Our target is 2,4-didehydro-3-deoxy-L-rhamnonate hydrolase, an enzyme from Sphingomonas sp. The site we care about is made mostly of loops, with short stretches of helix alongside.

Here is the target's sequence: MKFCRFGQRGQEKPGIIDADGKIRDLSGVVPELTIEALAAAKGADVASLPLVEGEPRYGVPVKGIGKIVAIGLNYEDHAIESNLPIPTEPMMFMKALSSLNGPNDEVVLPKNSTHGDWEVELGVVIGETCRFVSEDEALSKVAGYVLVNDVSERFNQKQRGTQWSKGKGHDTFCPVGPWLVTPDEVGDPQDLDMHLNVNGTRMQTGNTKTMIFNVAQLISYVSEYITLYPGDLMITGTPPGVGEGKKPQAIYLKAGDVMELGIEKLGTQRQQVSEWRHLGDEVFG

And here is the starting design, a 91-residue minibinder: QLLFDADDEDYEKFSDLVKRIGSGDGSMAENTAEMADFIQKFGQGLRDHAKANGDSTKAIERAMKQARKMLEEDDPDFQAVLNLMYSYLPI

The two are predicted to dock like this:
């Protein structure tokens, strides 16, 4: 099943994707697409639901994300591309919750940014509380999977101290969606093709099979240090082809650029990149 | 190559070092010597990358100095040294 939230920012309604790829309105079945509403939402007769006309905005597909836990350098071919030793322990960090953005919403560079960068990532939405969970139990705790763009500002990430969250947590820097896709529809999360283009040029090509630490291992690891609650988002690393790593010279995002990305079964995203402007009246998420 | 020259010997050597440290294997003397060499070559890779991008090397120089200092302790925490160095990678 493919769930979404659709409509204007701050007024999104719960939805489900039908057999023809159209949005069906779930607001008559559940008041919101939270993790606790999924059981009722899964019981809906999709073909009997009201058809949503036109092409409405997609929002973040889950309401009530409590935190964003992220894993760095988790693709073997990405490490090899950089000629780096394979890590023996996950590199765990956080994105600010205020960075959440709809999958096709504008990405706004922070003031004076010169080092904006892209990262296509598999996101894991937690369905059941994880604290000291075993690898064998881990996948049973998953509510579903999402496409994520782990947008980064590399100068703020690296040159302004050792806290990566300074470059990962800017407003708009975590596009999520368009869909929350249930585990039964995804099947094997460790064999999904991934891609990202900038201005029509292919920048990333990969597959989740090259993960160093798989989804089950990451859930088990993270749950030793941070409890994962229903609705929490874990993002699992990025494949080769980030802008910082480009030869002969790094390539960074600038205003007017367009990012387009996808993961097999999880849909696609498109973001236009803009220069900094005041976002004080805008609502994230 | 982002951080190392095309010398595959260094890549394989340091991959073996990282694996030994992760499993708690190897002698302290061997790990200390190889880690000192790794800090030097890793630091050079980061400096070269920063210069190619027109970026400052100040943060990298401070990190490499701290990594060498940590390695000089009586019972070095090799994993902590690796974690410090890896915090400067683009991810």
């Amino acid at each position: 099943m493919k769930f979404c939230r659709f409509g204007q920012r701050g007024q999104e309604k719960p939805g489900i994707i039908d057999a023809d790829g159209k949005i069906r309105d779930l607001s008559g079945v559940v008041p919101e697409l939270t993790i606790e509403a999924l059981a009722a939402a899964k019981g809906a007769d999709v073909a009997s639901l009201p058809l949503v006309e036109g092409e409405p905005r997609y929002g973040v597909p889950v309401k009530g994300i409590g935190k964003i836990v992220a894993i760095g350098l988790n693709y073997e071919d990405h490490a090899i591309e950089s000629n780096l030793p394979i890590p023996t322990e996950p590199m765990m960090f956080m994105k600010a919750l205020s960075s959440l953005n709809g999958p096709n919403d504008e990405v706004v560079l922070p003031k004076n940014s010169t080092h904006g960068d892209w990262e296509v990532e598999l996101g894991v939405v937690i369905g059941e509380t994880c604290r000291f969970v075993s690898e064998d139990e881990a996948l049973s705790k998953v509510a579903g999977y999402v496409l994520v763009n782990d947008v980064s500002e590399r100068f703020n990430q690296k040159q302004r101290g050792t806290q990566w969250s300074k470059g990962k947590g800017h407003d708009t820097f975590c596009p999520v969606g368009p869909w929350l896709v249930t585990p039964d529809e995804v099947g094997d999360p460790q064999d999904l093709d991934m891609h990202l283009n900038v201005n029509g040029t292919r920048m990333q090509t990969g597959n989740t099979k090259t993960m160093i630490f798989n989804v089950a291992q990451l859930i088990s690891y993270v749950s030793e240090y941070i409890t994962l609650y229903p609705g929490d988002l874990m993002i699992t690393g990025t494949p080769p082809g980030v802008g910082e790593g480009k030869k002969p010279q790094a390539i960074y995002l600038k205003a007017g650029d367009v990012m387009e990305l996808g993961i097999e079964k999880l849909g696609t995203q498109r973001q236009q990149v803009s220069e900094w402007r005041h976002l004080g009246d805008e609502v994230f998420g | 190559q982002l951080l190392f020259d095309a010398d595959d010997e260094d890549y394989e050597k340091f991959s073996d070092l990282v694996k030994r440290i992760g499993s708690g294997d190897g002698s302290m003397a061997e790990n200390t010597a190889e880690m000192a060499d790794f800090i030097q070559k890793f630091g050079q890779g980061l400096r070269d990358h920063a210069k190619a991008n027109g970026d400052s090397t100040k943060a990298i120089e401070r990190a490499m100095k701290q990594a060498r200092k940590m390695l000089e302790e009586d019972d070095p925490d090799f994993q902590a040294v690796l974690n410090l160095m890896y915090s400067y990678l683009p991810i």

At the outset, the binder's N-terminal loop and several of its helices gathered around the target stretch from Ser82 to Pro85, while its C-terminal end reached target Leu73 and Trp164. A script made each variant from the best design so far, which I'll call the template. Every structure and every shift in binding was computed, and none was measured.

## Variant 1: L2K

Binder Leu2, in the N-terminal loop, lay against target Ser82. Introduced into the binder, L2K left the predicted affinity about where it was, so the template stayed. The lysine leaned on target Asn83 instead. Elsewhere, binder Asn53 gained a hydrogen bond to the backbone of target Ala250, while binder His49 lost one to target Glu244. These changes may have offset each other.

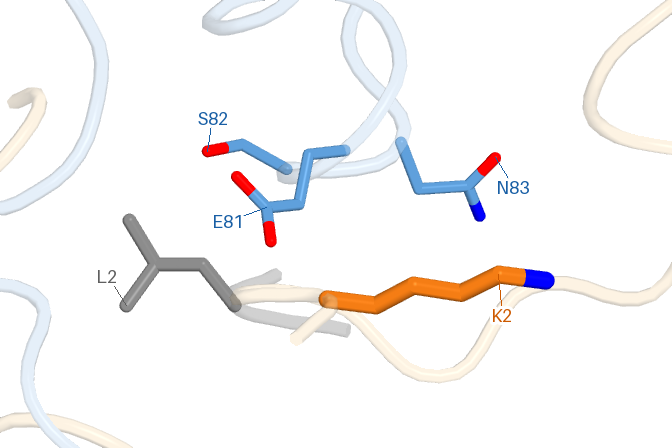
L2K near target Glu81, Ser82 and Asn83, with the old binder laid onto the new pose, the old side chain gray, the new one orange and target residues blue. Dashes in these pictures mark polar contacts in a single prediction; some don't hold up in repeat predictions, and the text doesn't count them.

## Variant 2: L3I/F38M/D55K

Binder loop residues Leu3 and Asp55 respectively touched target Leu84 and hydrogen-bonded to target His115, while Phe38 in helix 2 grazed target Pro85. Once the binder acquired L3I/F38M/D55K, the complex was predicted to be less stable, and the variant was dropped. It could not be placed reliably on the target. Reversing the charge beside His115 is a plausible cause, but no replacement was tested alone.

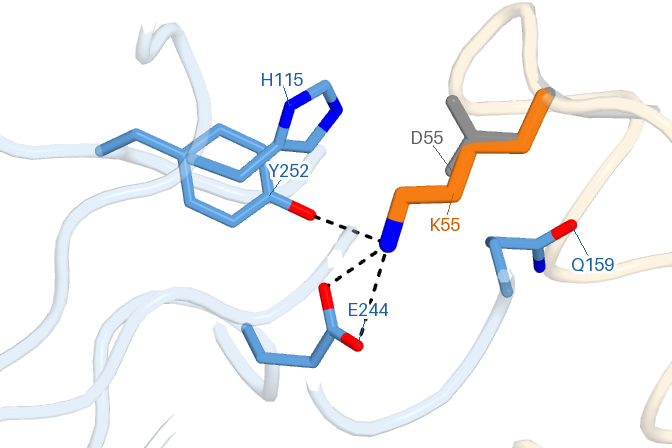
D55K with target His115, Gln159, Glu244 and Tyr252.

## Variant 3: L2E

This time binder Leu2, the neighbor of target Ser82, became a negatively charged glutamate. The computed verdict was a binder likely on par with the template, which was kept. The pose was too uncertain to say what the glutamate touched.

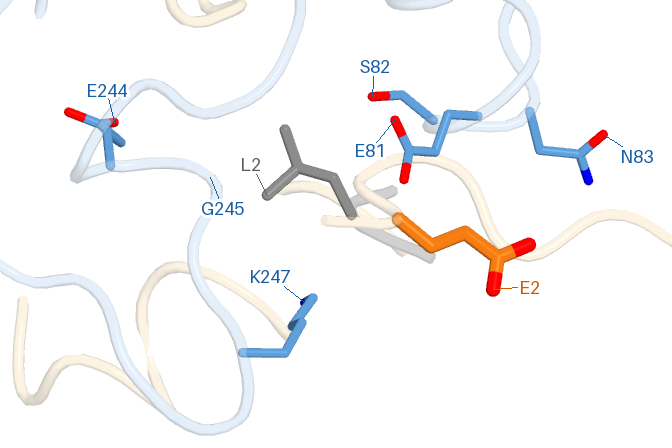
L2E with target Glu81, Ser82, Asn83 and Lys247.

## Variant 4: G22S/S87Y

Binder Gly22 in helix 1 just brushed target Thr88, and Ser87 in helix 4 hydrogen-bonded through its backbone to target Trp164. All told, the G22S/S87Y variant was expected to bind more weakly, and it was set aside. There was no dependable pose to inspect. Both replacements added bulk, so crowding at either position is a reasonable guess.

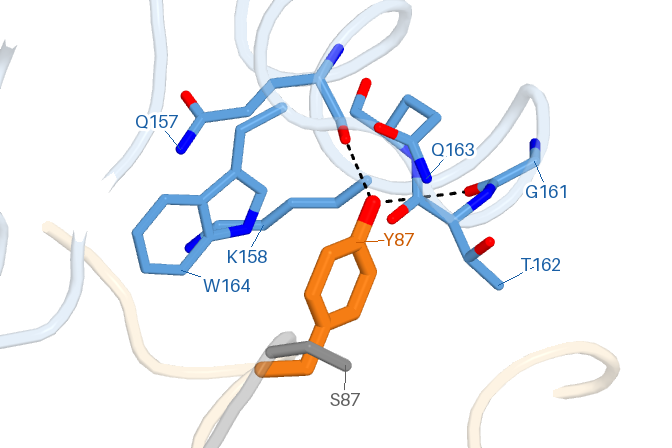
S87Y with target Lys158, Gly161, Thr162 and Trp164.

## Variant 5: H49Y

Let's talk about H49Y, in binder helix 2, where the histidine hydrogen-bonded to target Glu244. It made little difference to predicted binding, and the template stood. The tyrosine rested against Glu244 and bonded to its backbone, so it probably did a similar job. Contacts appeared elsewhere, including binder Phe4 with target Pro85, but binder Leu3 let go of target Leu84.

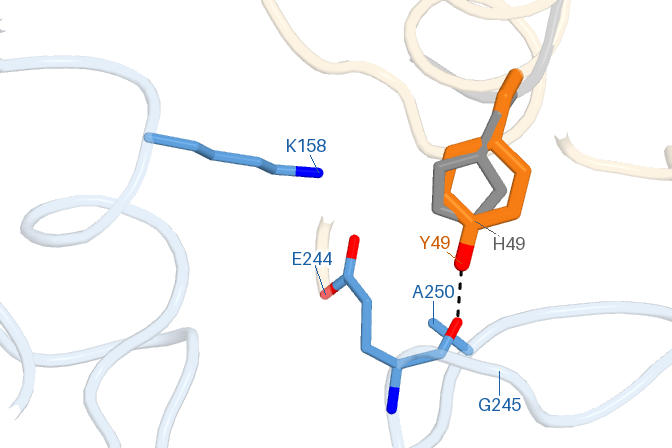
H49Y with target Lys158, Glu244, Gly245 and Ala250.

## Variant 6: L2K/A6I

Both replacements fell in the binder's N-terminal loop, where Leu2 touched target Ser82 and Ala6 had no lasting partner. Predicted binding by the L2K/A6I variant far surpassed that of the template, and it became the new template.

Lys2 and Ile6 both settled against target Asn83, with the lysine adding a hydrogen bond. Farther off, binder Asn53 engaged target Ala250, and binder His49 moved its hydrogen bond to the backbone of target Glu244. Remember that L2K alone had changed little. That points to Ile6, by itself or together with Lys2, perhaps because its larger side chain helped seat the loop around Asn83.

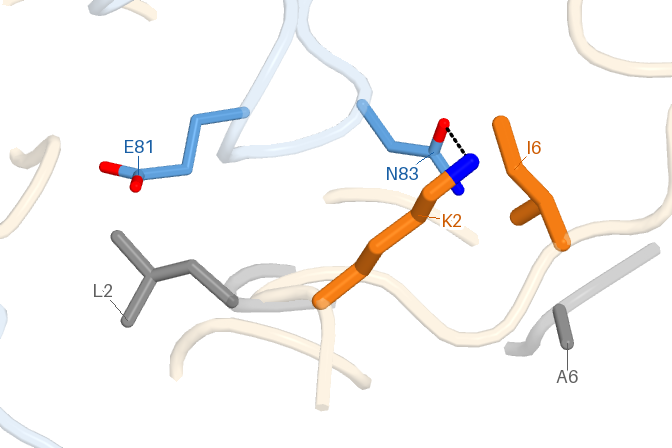
L2K and A6I with target Glu81 and Asn83, the old binder laid onto the new pose.

## Variant 7: S15N/H49Y/I91V

Binder Ser15 in helix 1 skimmed target Pro85, and His49 bonded to target Lys247 and the Glu244 backbone. The binder's terminal Ile91 nestled against target Leu73, His78 and Ser82. Introduced together, S15N/H49Y/I91V severely compromised the predicted affinity and were discarded.

Asn15 gained a hydrogen bond to the backbone of target Ile86, while Tyr49 kept the Glu244 bond but not the one to Lys247. Val91 held on to Leu73 but traded His78 and Ser82 for target Arg154 and Trp164, and binder Pro90 lost a backbone bond with target Gly245. Since H49Y had been tolerated in the earlier template, a shifted tail is one suspect, though the blame cannot be assigned.

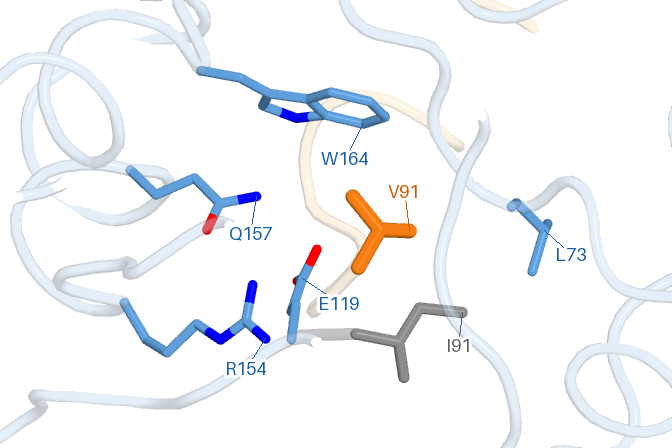
I91V with target Leu73, Arg154 and Trp164, the old binder laid onto the new pose.

## Variant 8: A50Y

Binder Ala50, in helix 2, made no consistent contact with the target. With A50Y in place, the modelled complex was more stable, and this became the template. The tyrosine only lightly touched target Lys158 and Gln159. Its ring may have covered the edge of the interface, but such faint contacts don't fully explain the gain.

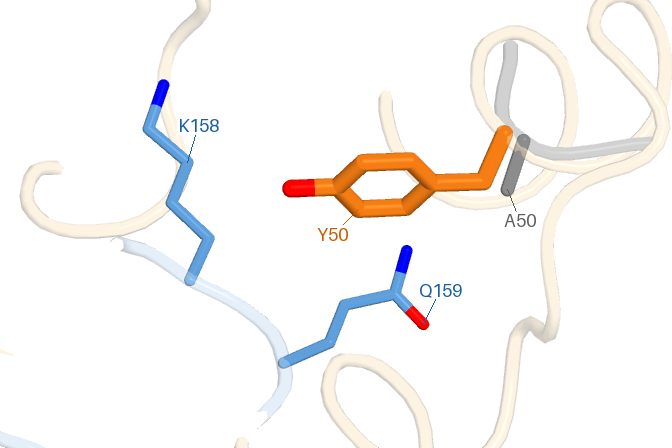
A50Y with target Lys158 and Gln159.

## Variant 9: L3V/D75K/L89A

These replacements all lay in binder loops. Leu3 touched target Ser82, Asp75 had no regular target partner, and Leu89 lay against target Leu73 and Leu84 while its backbone bonded to target Lys158. The prediction was a binder likely tighter than the template, so all three were carried forward.

Val3 still touched Ser82, and Ala89 kept the backbone bond while giving up the leucine's packing. Binder Ile91 now reached target Leu84, and binder Tyr11 reached target Pro85. Trimming position 89 may have made room for the tail, although the three effects cannot be separated.

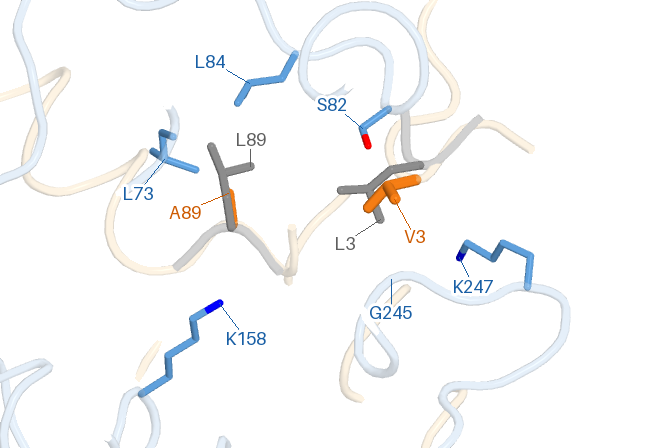
L89A and L3V with target Leu73, Ser82, Leu84 and Lys158.

## Variant 10: Y11Q/I91M

Binder Tyr11, in helix 1, spanned target Asn83, Leu84 and Pro85, while binder Ile91 sat among target Leu73, His78, Ser82 and Leu84. Taken as a whole, the Y11Q/I91M variant was predicted to bind more weakly, and it was not kept. Gln11 touched only Asn83. Met91 lost Ser82, though its backbone bonded to target Glu244. Losing the broad aromatic ring could account for the decline, as could a more flexible terminal side chain.

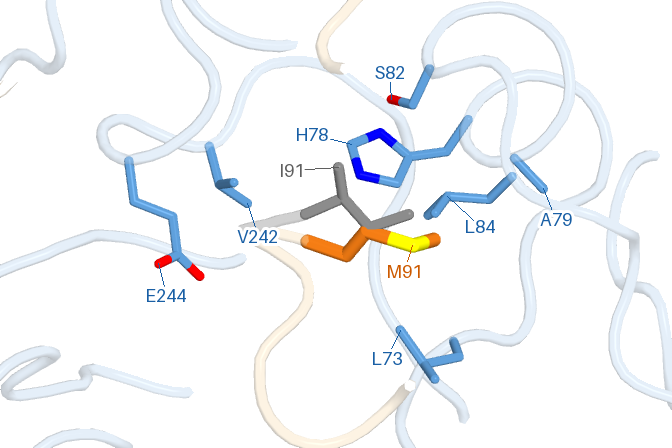
I91M with target Leu73, His78, Ser82, Leu84 and Glu244.

## Variant 11: I91R

Now consider I91R alone, replacing the binder isoleucine that touched target Leu73, His78, Ser82 and Leu84. It hurt predicted binding, so Ile91 stayed. The arginine formed a salt bridge with target Glu119 and lay against target Arg154, Trp164 and Val242. But that brought its positive charge close to those of target Arg154 and Lys168. Repulsion and the loss of the old packing probably outweighed the salt bridge.

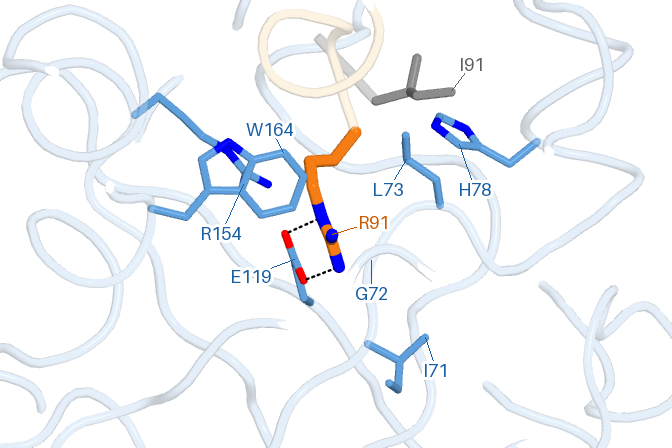
I91R with target Leu73, His78, Glu119, Arg154 and Trp164.

## Variant 12: V18Y

Binder Val18, in helix 1, rested on target Pro85. Computed binding by the V18Y variant trailed far behind that of the template, which was retained. The tyrosine touched both Pro85 and target Pro87, but binder Tyr86 lost its own contact with Pro87. Binder Phe4 also came off target Asn83, and binder His49 lost its bond to target Glu244. The bigger ring seems to have won its contact by disturbing the wider fit.

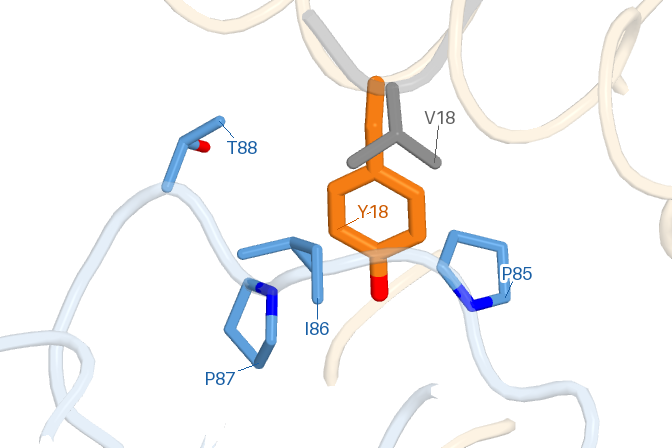
V18Y with target Pro85, Ile86, Pro87 and Thr88.

## Variant 13: K2T

In this template, binder Lys2 lay against target Asn83 without its earlier hydrogen bond. Introducing K2T roughly conserved the predicted affinity, and the lysine stayed. Threonine made the same contact, suggesting that neither length nor positive charge was essential here.

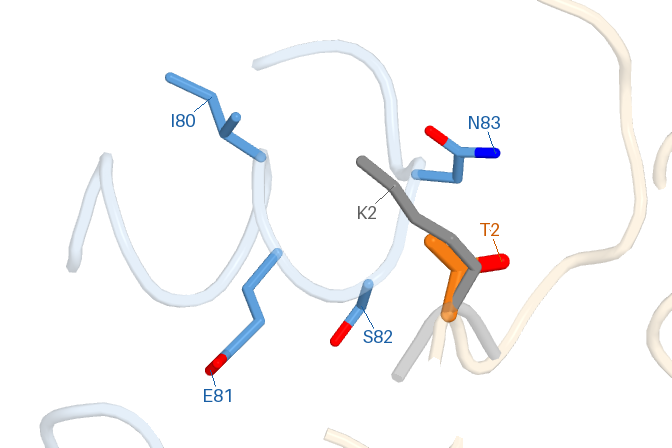
K2T with target Ile80, Glu81, Ser82 and Asn83.

## Variant 14: F42Q

Binder Phe42, in helix 2, made a hydrophobic contact with target Leu84. When the binder acquired F42Q, the complex was predicted to be more stable, and the replacement was adopted. Glutamine kept the Leu84 contact and added a hydrogen bond to the backbone of target Asn83, while binder Tyr11 bonded to the backbone of Leu84. An amide likely suited this spot because the target loop offers polar backbone groups right beside a greasy side chain.

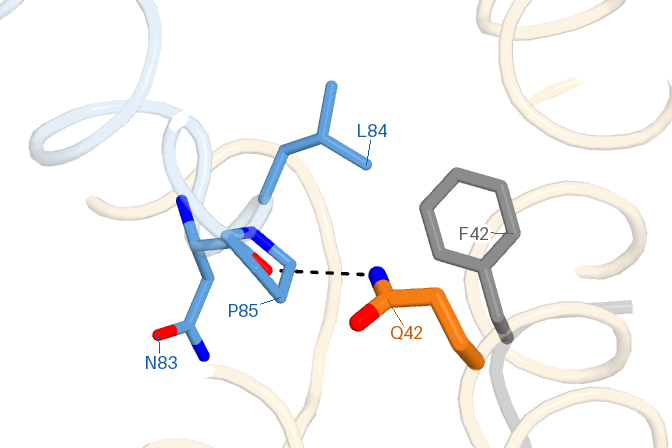
F42Q with target Asn83, Leu84 and Pro85.

## What the predictions favor

The best design overall carried L2K/L3V/A6I/F42Q/A50Y/D75K/L89A. It was predicted to bind far better than the start, and its interface was modelled with confidence.

Here is its sequence: QKVFDIDDEDYEKFSDLVKRIGSGDGSMAENTAEMADFIQKQGQGLRDHYKANGDSTKAIERAMKQARKMLEEDKPDFQAVLNLMYSYAPI

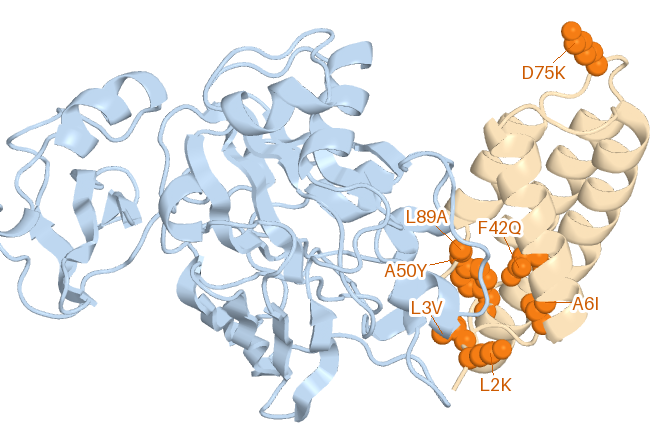
The whole final complex, with the target pale blue, the binder pale orange and side chains that differ from the start as orange spheres.

So what does this target want? The predictions favor a binder that wraps target Ser82 through Pro85, covering the side chains and hydrogen-bonding to the backbone. On the binder, that meant aromatic rings at Phe4, Tyr11, Phe38 and Tyr86, a compact Val18, an isoleucine at position 6 and an amide at Gln42. Binder position 2 was forgiving.

At the binder's tail, the predictions favor isoleucine at position 91, against target Leu73 and Leu84, with alanine sufficient at position 89. Around the edges, they favor tyrosine at binder position 50, and the best design held hydrogen bonds from binder His49, Asn53 and Asp55 to target Glu244, Ala250 and His115, respectively.

The clearest things to avoid in the binder are a bulky ring at position 18 and a positive charge at position 91. Reversing the charge of Asp55, enlarging Gly22 or Ser87, removing the ring of Tyr11 and exchanging Ile91 for valine or methionine also deserve caution, though each was tested only alongside other replacements.